# A nanobody against a Pedobacter copper chaperone

A binding site made of helices and adjoining loops poses a problem of mixed chemistry. On this copper chaperone from Pedobacter, nonpolar side chains lie among acids, lysines and exposed backbone groups. A binder has to cover the nonpolar surface without stranding polar groups that would otherwise pair with water.

Target sequence: METLNLKISGMGSAHCVGVVKDIIVKQDGVAIENIALGQATVSYNPEKVKPETIIQEIEKMGYKVDQ

Starting nanobody (VHH), 126 residues: QVQLVESGGGLVQAGGSLRLSCAASGRTSSILAMGWFRQAQGKEREFVATIYLIAGLTYYTNSVKGRFTISRDDATNTVYLQMNSLKPEDTAIYYCAARGRGSGFDYSDPSAYGYWGQGTQVTVSS

In silico complex, binder last:
Amino acid sequence: METLNLKISGMGSAHCVGVVKDIIVKQDGVAIENIALGQATVSYNPEKVKPETIIQEIEKMGYKVDQ
Amino acid sequence: QVQLVESGGGLVQAGGSLRLSCAASGRTSSILAMGWFRQAQGKEREFVATIYLIAGLTYYTNSVKGRFTISRDDATNTVYLQMNSLKPEDTAIYYCAARGRGSGFDYSDPSAYGYWGQGTQVTVSS
Repeated sequence: METLNLKISGMGSAHCVGVVKDIIVKQDGVAIENIALGQATVSYNPEKVKPETIIQEIEKMGYKVDQ
Repeated sequence: QVQLVESGGGLVQAGGSLRLSCAASGRTSSILAMGWFRQAQGKEREFVATIYLIAGLTYYTNSVKGRFTISRDDATNTVYLQMNSLKPEDTAIYYCAARGRGSGFDYSDPSAYGYWGQGTQVTVSS
């Protein structure tokens, strides 16, 4: 498992945190270490998923991830 | 732009069911999410349910969980709200809303939605 730290803009409320959490945990091989307004720390299995895919799924939902 | 047309409202007795439909037309490929809000007489418009069209994630206000189901027809830009076990407290004008792409989206905030239908009245008699 490797660690990915994300800065996420567009998260204005606890509802947004919940949506981003749901997007992340939907992906096989990804777990949340920490999540709050504007940031998430996730662990992932590089044999199952790439960081680019995690980021793309978050951005499809209307959030922006600083890369 | 996007136009939304609601249908399916009406008068129903408590315990009954209704199914609302919201047909979207125009530049529908830009729609991120569609949802339902309601406004009872003398109250502010409140969040009911939303569905994120790409991911299929759904969210509901607590008072309707287990009774209402939001869904989408995969072949069309039509969203449905199946309302079961209706209560007099559910009486309101129900509005369909749509959110285009952009940053900063709280699904429960009416100001986050850029497109609105005209509303359909739901009246639940006791």

All structures and outcomes described here were computed, so each shift in binding is a prediction and not a measurement. Residues are numbered sequentially along each chain, without an antibody numbering scheme. Every change was made in the nanobody, and each design was built on and compared with the current lead, the best design up to that point.

## CDR2 and CDR3 on the target helices

The change L57→G in CDR2 was computed to be strongly unfavorable. The leucine had rested against target D22 and K26, and with glycine the complex could not be modelled with confidence. Glycine offers no side chain for packing and makes the backbone more flexible, and either effect could have unsettled the loop.

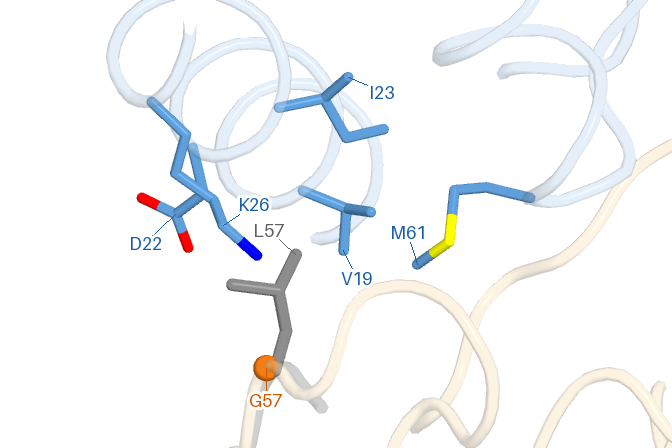
L57→G near target V19, D22, I23, K26 and M61, with the old side chain in gray, the new residue in orange and target residues in blue. Throughout, dashed lines are the polar contacts of just the one model drawn; the description keeps to bonds found in a majority of the models.

With Y107→V + S108→G in CDR3, the modelled interaction got much weaker. Binder Y107 had covered target H15 and V19, while binder S108 had touched H15 and hydrogen-bonded to it. No reliable binding arrangement emerged for the variant. Removing a broad ring and a hydroxyl probably left H15 poorly covered, although the two changes could not be judged separately.

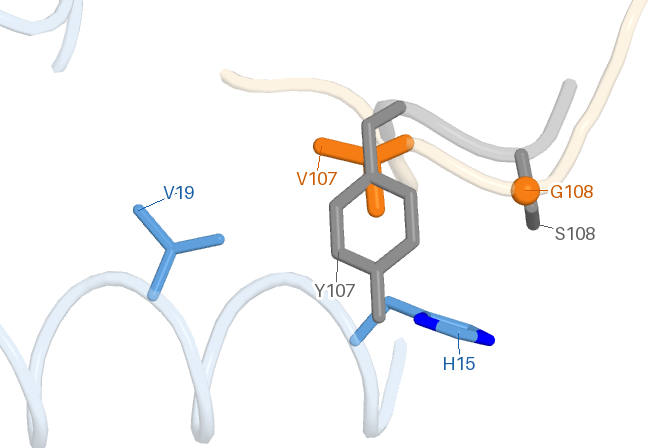
Y107→V + S108→G beside target H15 and V19.

The calculation disfavored A55→I in CDR2. Alanine had contacted target M61, and isoleucine reached I23 and K26 as well. The wider contact did not account for the loss, but a bulky, β-branched side chain may have crowded a space that suited a methyl group.

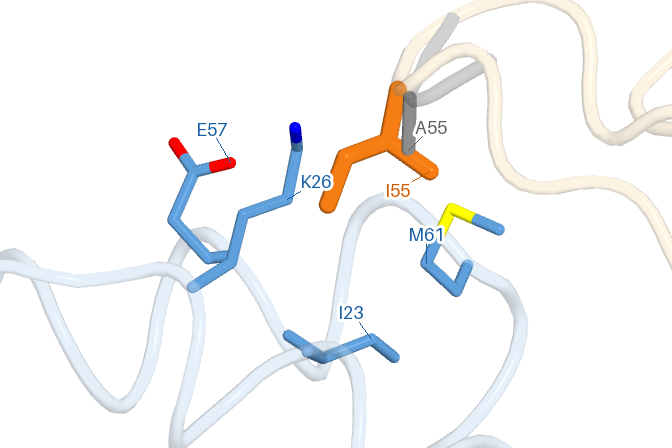
A55→I with target I23, K26, E57 and M61.

## Around target M61 and G62

G102→T in CDR3 left predicted binding essentially unchanged. Both residues merely grazed target G62. Nearby, binder G104 gained a backbone-to-backbone hydrogen bond with target G10 and binder D106 settled against target S13, while the backbone hydrogen bond between binder F105 and target Y63 disappeared. These shifts may have cancelled out, and the change was not kept.

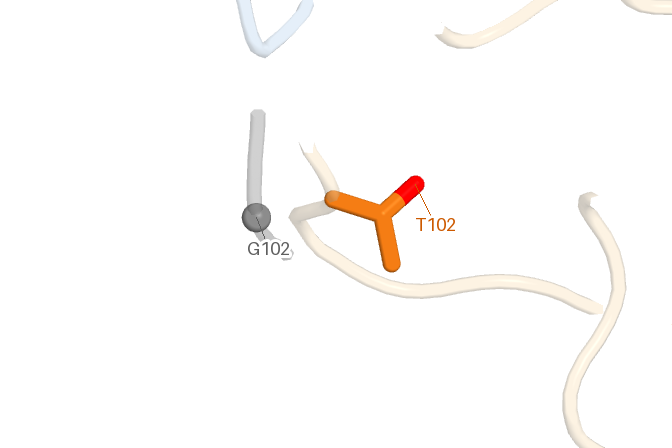
G102→T, with no target residue close enough to be drawn.

A design carrying L32→Y in CDR1 was predicted to bind worse. Leucine had lain against target M61, whereas tyrosine touched both K60 and M61. The contacts alone gave no clear reason, though a compact aliphatic group may have fitted the methionine better than a rigid ring with a polar tip.

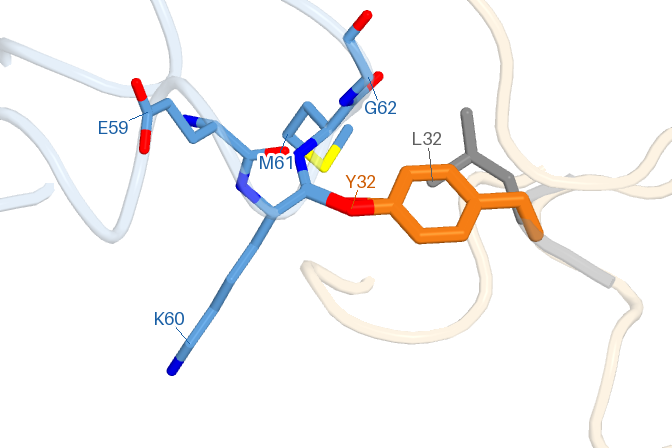
L32→Y beside target E59, K60, M61 and G62.

## CDR2 opposite target V19 and D22

Y59→K in CDR2 was heavily disfavored by the calculation. The tyrosine had packed against target V19 and D22 and formed a hydrogen bond with D22. Lysine could in principle pair with that carboxylate, yet the model found no dependable placement for the binder. A flexible cation was apparently no substitute for a flat ring holding a hydroxyl in position.

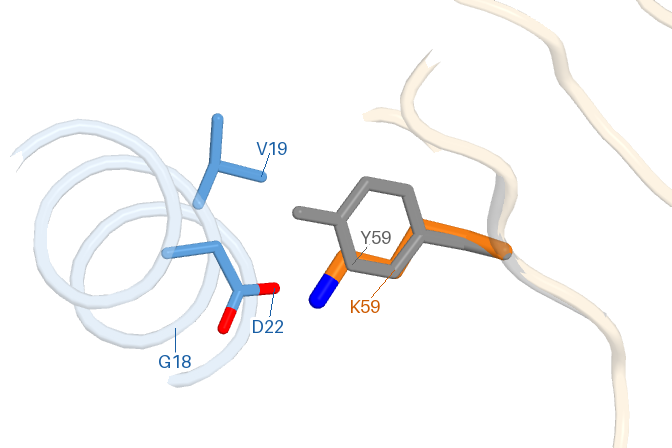
Y59→K, laid onto the earlier design's pose, near target G18, V19 and D22.

For Y59→V, the modelled interaction also became far weaker, and the binding arrangement was again uncertain. Valine kept some nonpolar character, but it lacked the tyrosine's reach toward target V19 and had no side-chain donor for D22. The position seemed to need more than hydrophobicity.

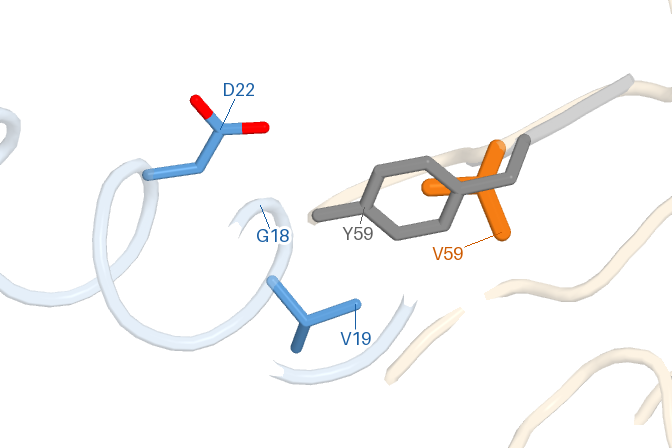
Y59→V opposite target G18, V19 and D22.

## The target loops and their helical neighbors

The CDR3 pair S103→Y + F105→L was computed to be favorable. Binder S103 had brushed target G62, and its replacement made no consistent contact. At binder position 105, phenylalanine's backbone hydrogen bond to target Y63 gave way to leucine packing against G10, G62 and Y63. Binder R101 also gained a hydrogen bond to the backbone of target E59.

Glycines leave the backbone exposed, so leucine may have found a shallow nonpolar seat there, although neither change was tested alone. This design became the current lead.

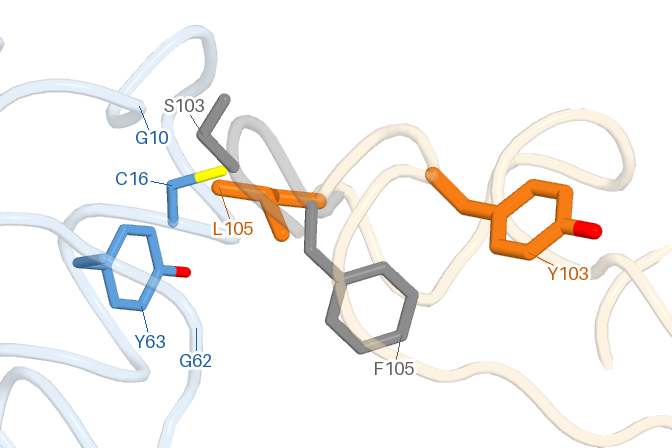
S103→Y + F105→L with target G10, C16, G62 and Y63.

Combining Y52→W in CDR2 with S108→D in CDR3 gave much worse predicted binding. Binder Y52 had spanned target V19 and M61, and binder S108 had hydrogen-bonded to target H15. The variant yielded no trustworthy model of the complex. The larger indole may not have fitted, or a new carboxylate near binder D106 may have been costly.

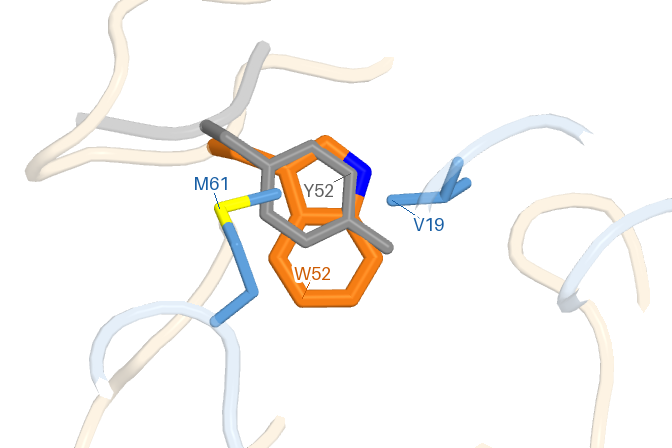
Y52→W beside target V19 and M61.

Y59→A + L105→Q, in CDR2 and CDR3 respectively, was computed to be highly unfavorable. Alanine removed the ring and hydroxyl that had met target V19 and D22, while glutamine put a polar amide where leucine had covered target G10, G62 and Y63. The binder could no longer be placed reliably, and either change might have been responsible.

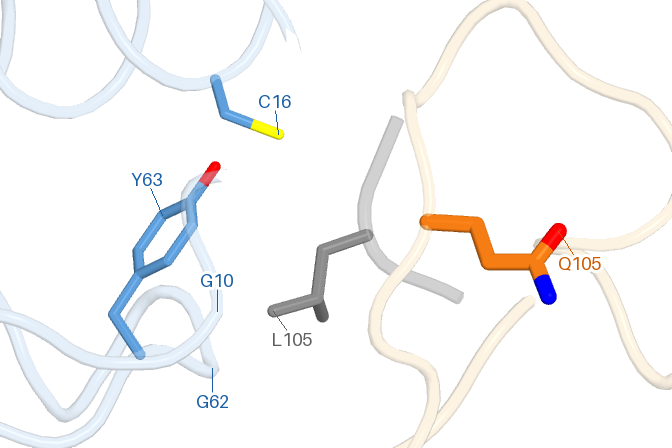
L105→Q, laid onto the earlier design's pose, near target G10, C16, G62 and Y63.

With L105→P alone, the modelled interaction weakened sharply. Leucine's packing against target G10, G62 and Y63 was lost, leaving only a glancing contact with C16. Proline folds back onto its own backbone and restricts it, so it probably could not reach the same surface and may have reshaped CDR3.

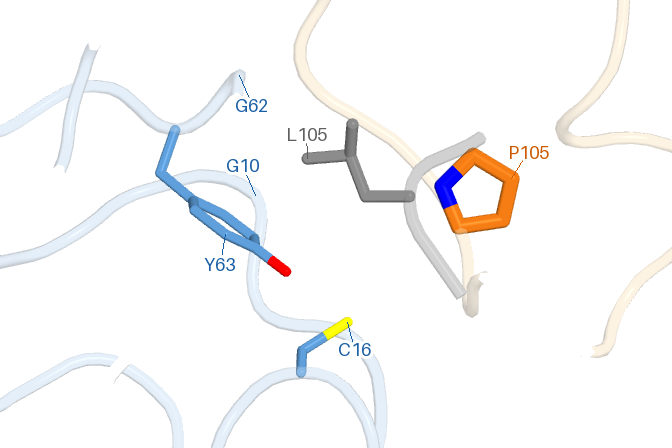
L105→P among target G10, C16, G62 and Y63.

The calculation strongly disfavored the CDR3 changes R101→W + L105→Q. Tryptophan leaned on target K60, but arginine's hydrogen bond to the backbone of target E59 was gone. Glutamine only skimmed target G10, C16 and Y63. The design thus gave up both a polar link and close nonpolar packing, and their shares in the loss were unknown.

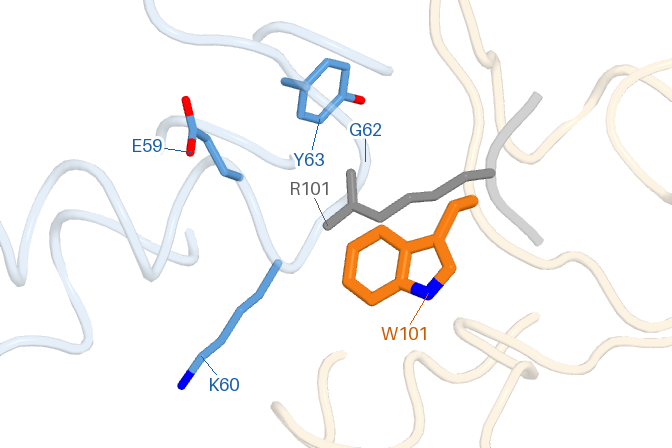
R101→W near target E59, K60, G62 and Y63.

## CDR2 beside target E57 and K60

The design with I54→Y in CDR2 was predicted to bind better. Isoleucine had simply rested on target K60. Tyrosine packed against both E57 and K60 and hydrogen-bonded to each. Its ring can lie along the methylene groups of such side chains while its hydroxyl both donates and accepts, a plausible match for this charged patch. Y54 was carried forward in the new lead.

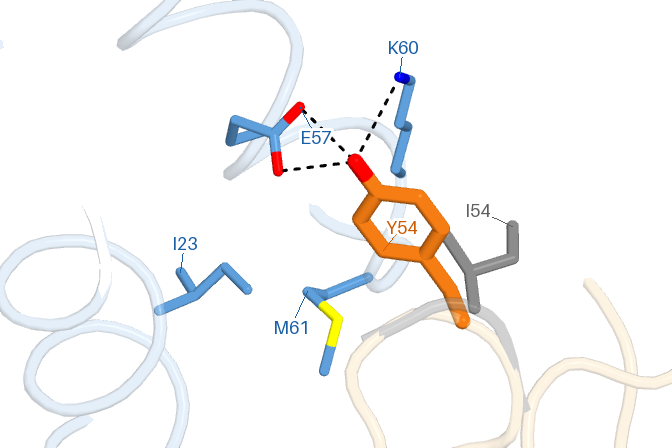
I54→Y with target I23, E57, K60 and M61.

## CDR3 from target H15 to Y63

Y103→R + S108→A in CDR3 was favored by the calculation. Neither tyrosine nor arginine at binder position 103 held a lasting contact with the target. Alanine gave up the serine's hydrogen bond to target H15 and made only light contact with it. The contacts did not explain the gain, and neither change could be credited alone, but that hydrogen bond appeared dispensable here. Both changes entered the current lead.

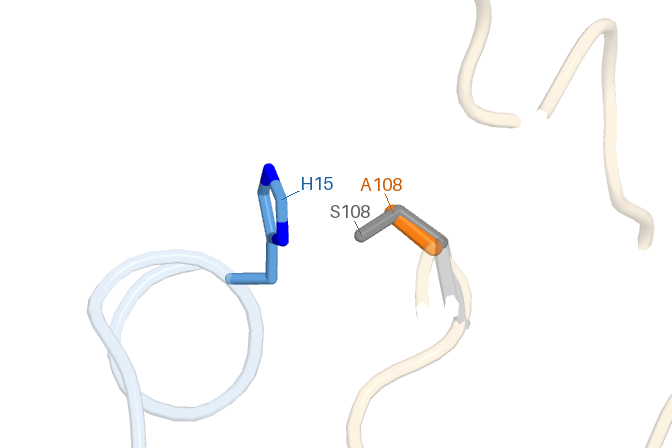
S108→A beside target H15.

For G104→Y + L105→P in CDR3, the modelled interaction got weaker. Binder G104 had no stable target contact, whereas tyrosine packed against target G12 and hydrogen-bonded to its backbone. Proline contacted target G10, C16 and Y63, but lost leucine's contact with G62. Whatever the tyrosine added, the pair fell short.

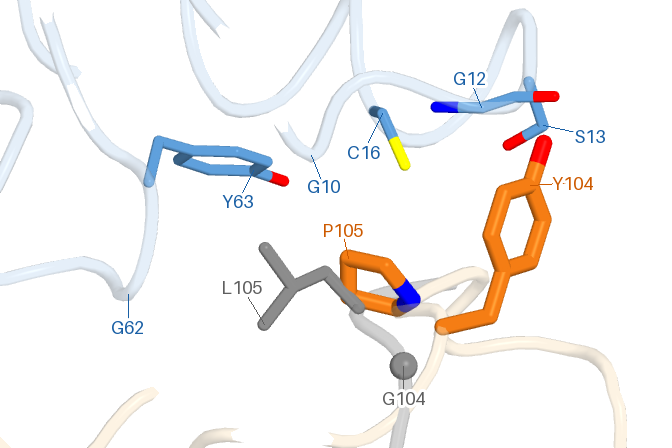
G104→Y + L105→P with target G10, G12, S13, C16, G62 and Y63.

Made by itself in the current lead, L105→P was computed to be unfavorable, though less severely than in the earlier lead. Proline packed against target G10 and C16, leaving G62 and Y63 behind. In every design that contained it, proline had shifted toward C16 and lost G62, which suggested that leucine's reach across the loops mattered.

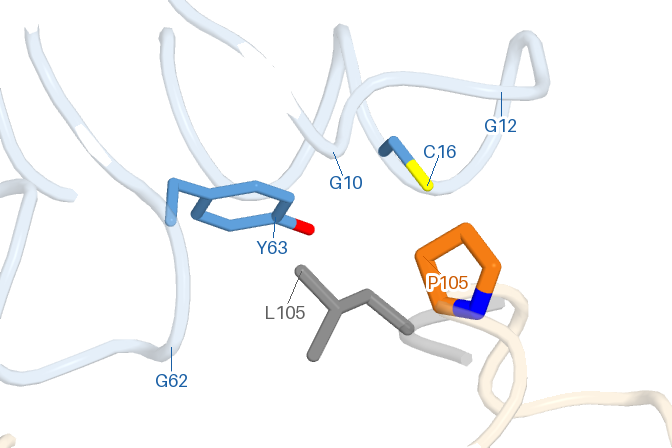
L105→P near target G10, G12, C16, G62 and Y63.

## Binder position 59

Y59→M in CDR2 was predicted to bind far worse. In the current lead, the tyrosine lay against target V19 and hydrogen-bonded to D22, and with methionine no convincing complex was obtained. Methionine is long and nonpolar but has neither ring nor hydroxyl. Like lysine and valine, it probably could not supply packing and a well-placed hydrogen bond together.

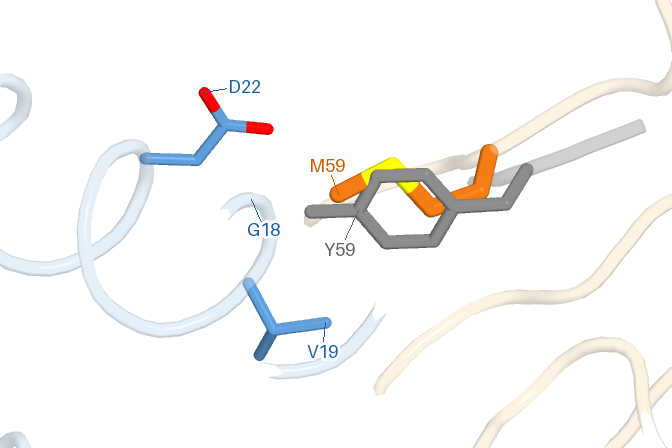
Y59→M opposite target G18, V19 and D22.

## The resulting interface

The best design overall differed from the start by I54→Y + S103→R + F105→L + S108→A. It was predicted to bind far better than the starting nanobody, and its interface was modelled with confidence.

Final sequence: QVQLVESGGGLVQAGGSLRLSCAASGRTSSILAMGWFRQAQGKEREFVATIYLYAGLTYYTNSVKGRFTISRDDATNTVYLQMNSLKPEDTAIYYCAARGRGRGLDYADPSAYGYWGQGTQVTVSS

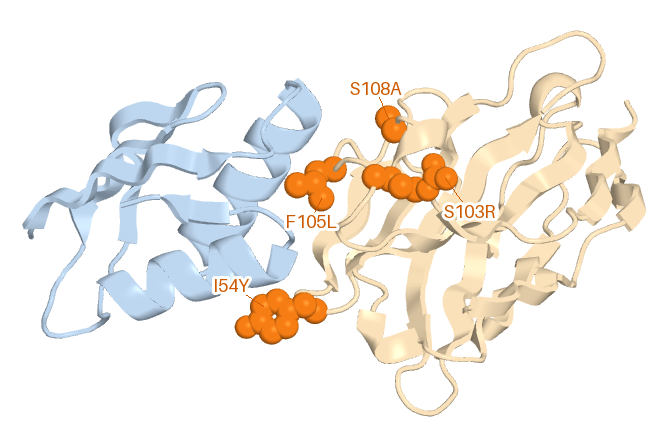
The whole final complex, with the target in pale blue, the binder in pale orange and the side chains that differ from the start as orange spheres.

## What the target wanted from a binder

In CDR2, the predictions favored tyrosines that combined packing with hydrogen bonding: binder Y59 at target V19 and D22, and binder Y54 at target E57 and K60. Binder Y52 covered target V19 and M61, though it was never varied alone. Leucine was preferred to glycine at binder position 57, against target D22, and a small alanine to isoleucine at position 55, which ended up against target K26.

In CDR3, the favored designs placed an aliphatic L105 on target G10, G62 and Y63, with R101 hydrogen-bonded to the backbone of target E59. They retained binder Y107 over target H15 and V19, and the untested binder D106, hydrogen-bonded to target S13 and H15. Arginine at binder position 103 and alanine at 108 were favored as a pair, for no evident reason.

The calculations argued against replacing binder Y59, removing the side chain of L57, putting proline at 105, or adding bulk with isoleucine at 55 or tyrosine at 32. Tryptophan at 52 or 101, glutamine at 105, valine at 107 and glycine or aspartate at 108 were suspect, but appeared only in disfavored pairs. Touching more target residues was not enough, and the predictions seemed to reward side chains that matched the shape and polarity of the surface they covered.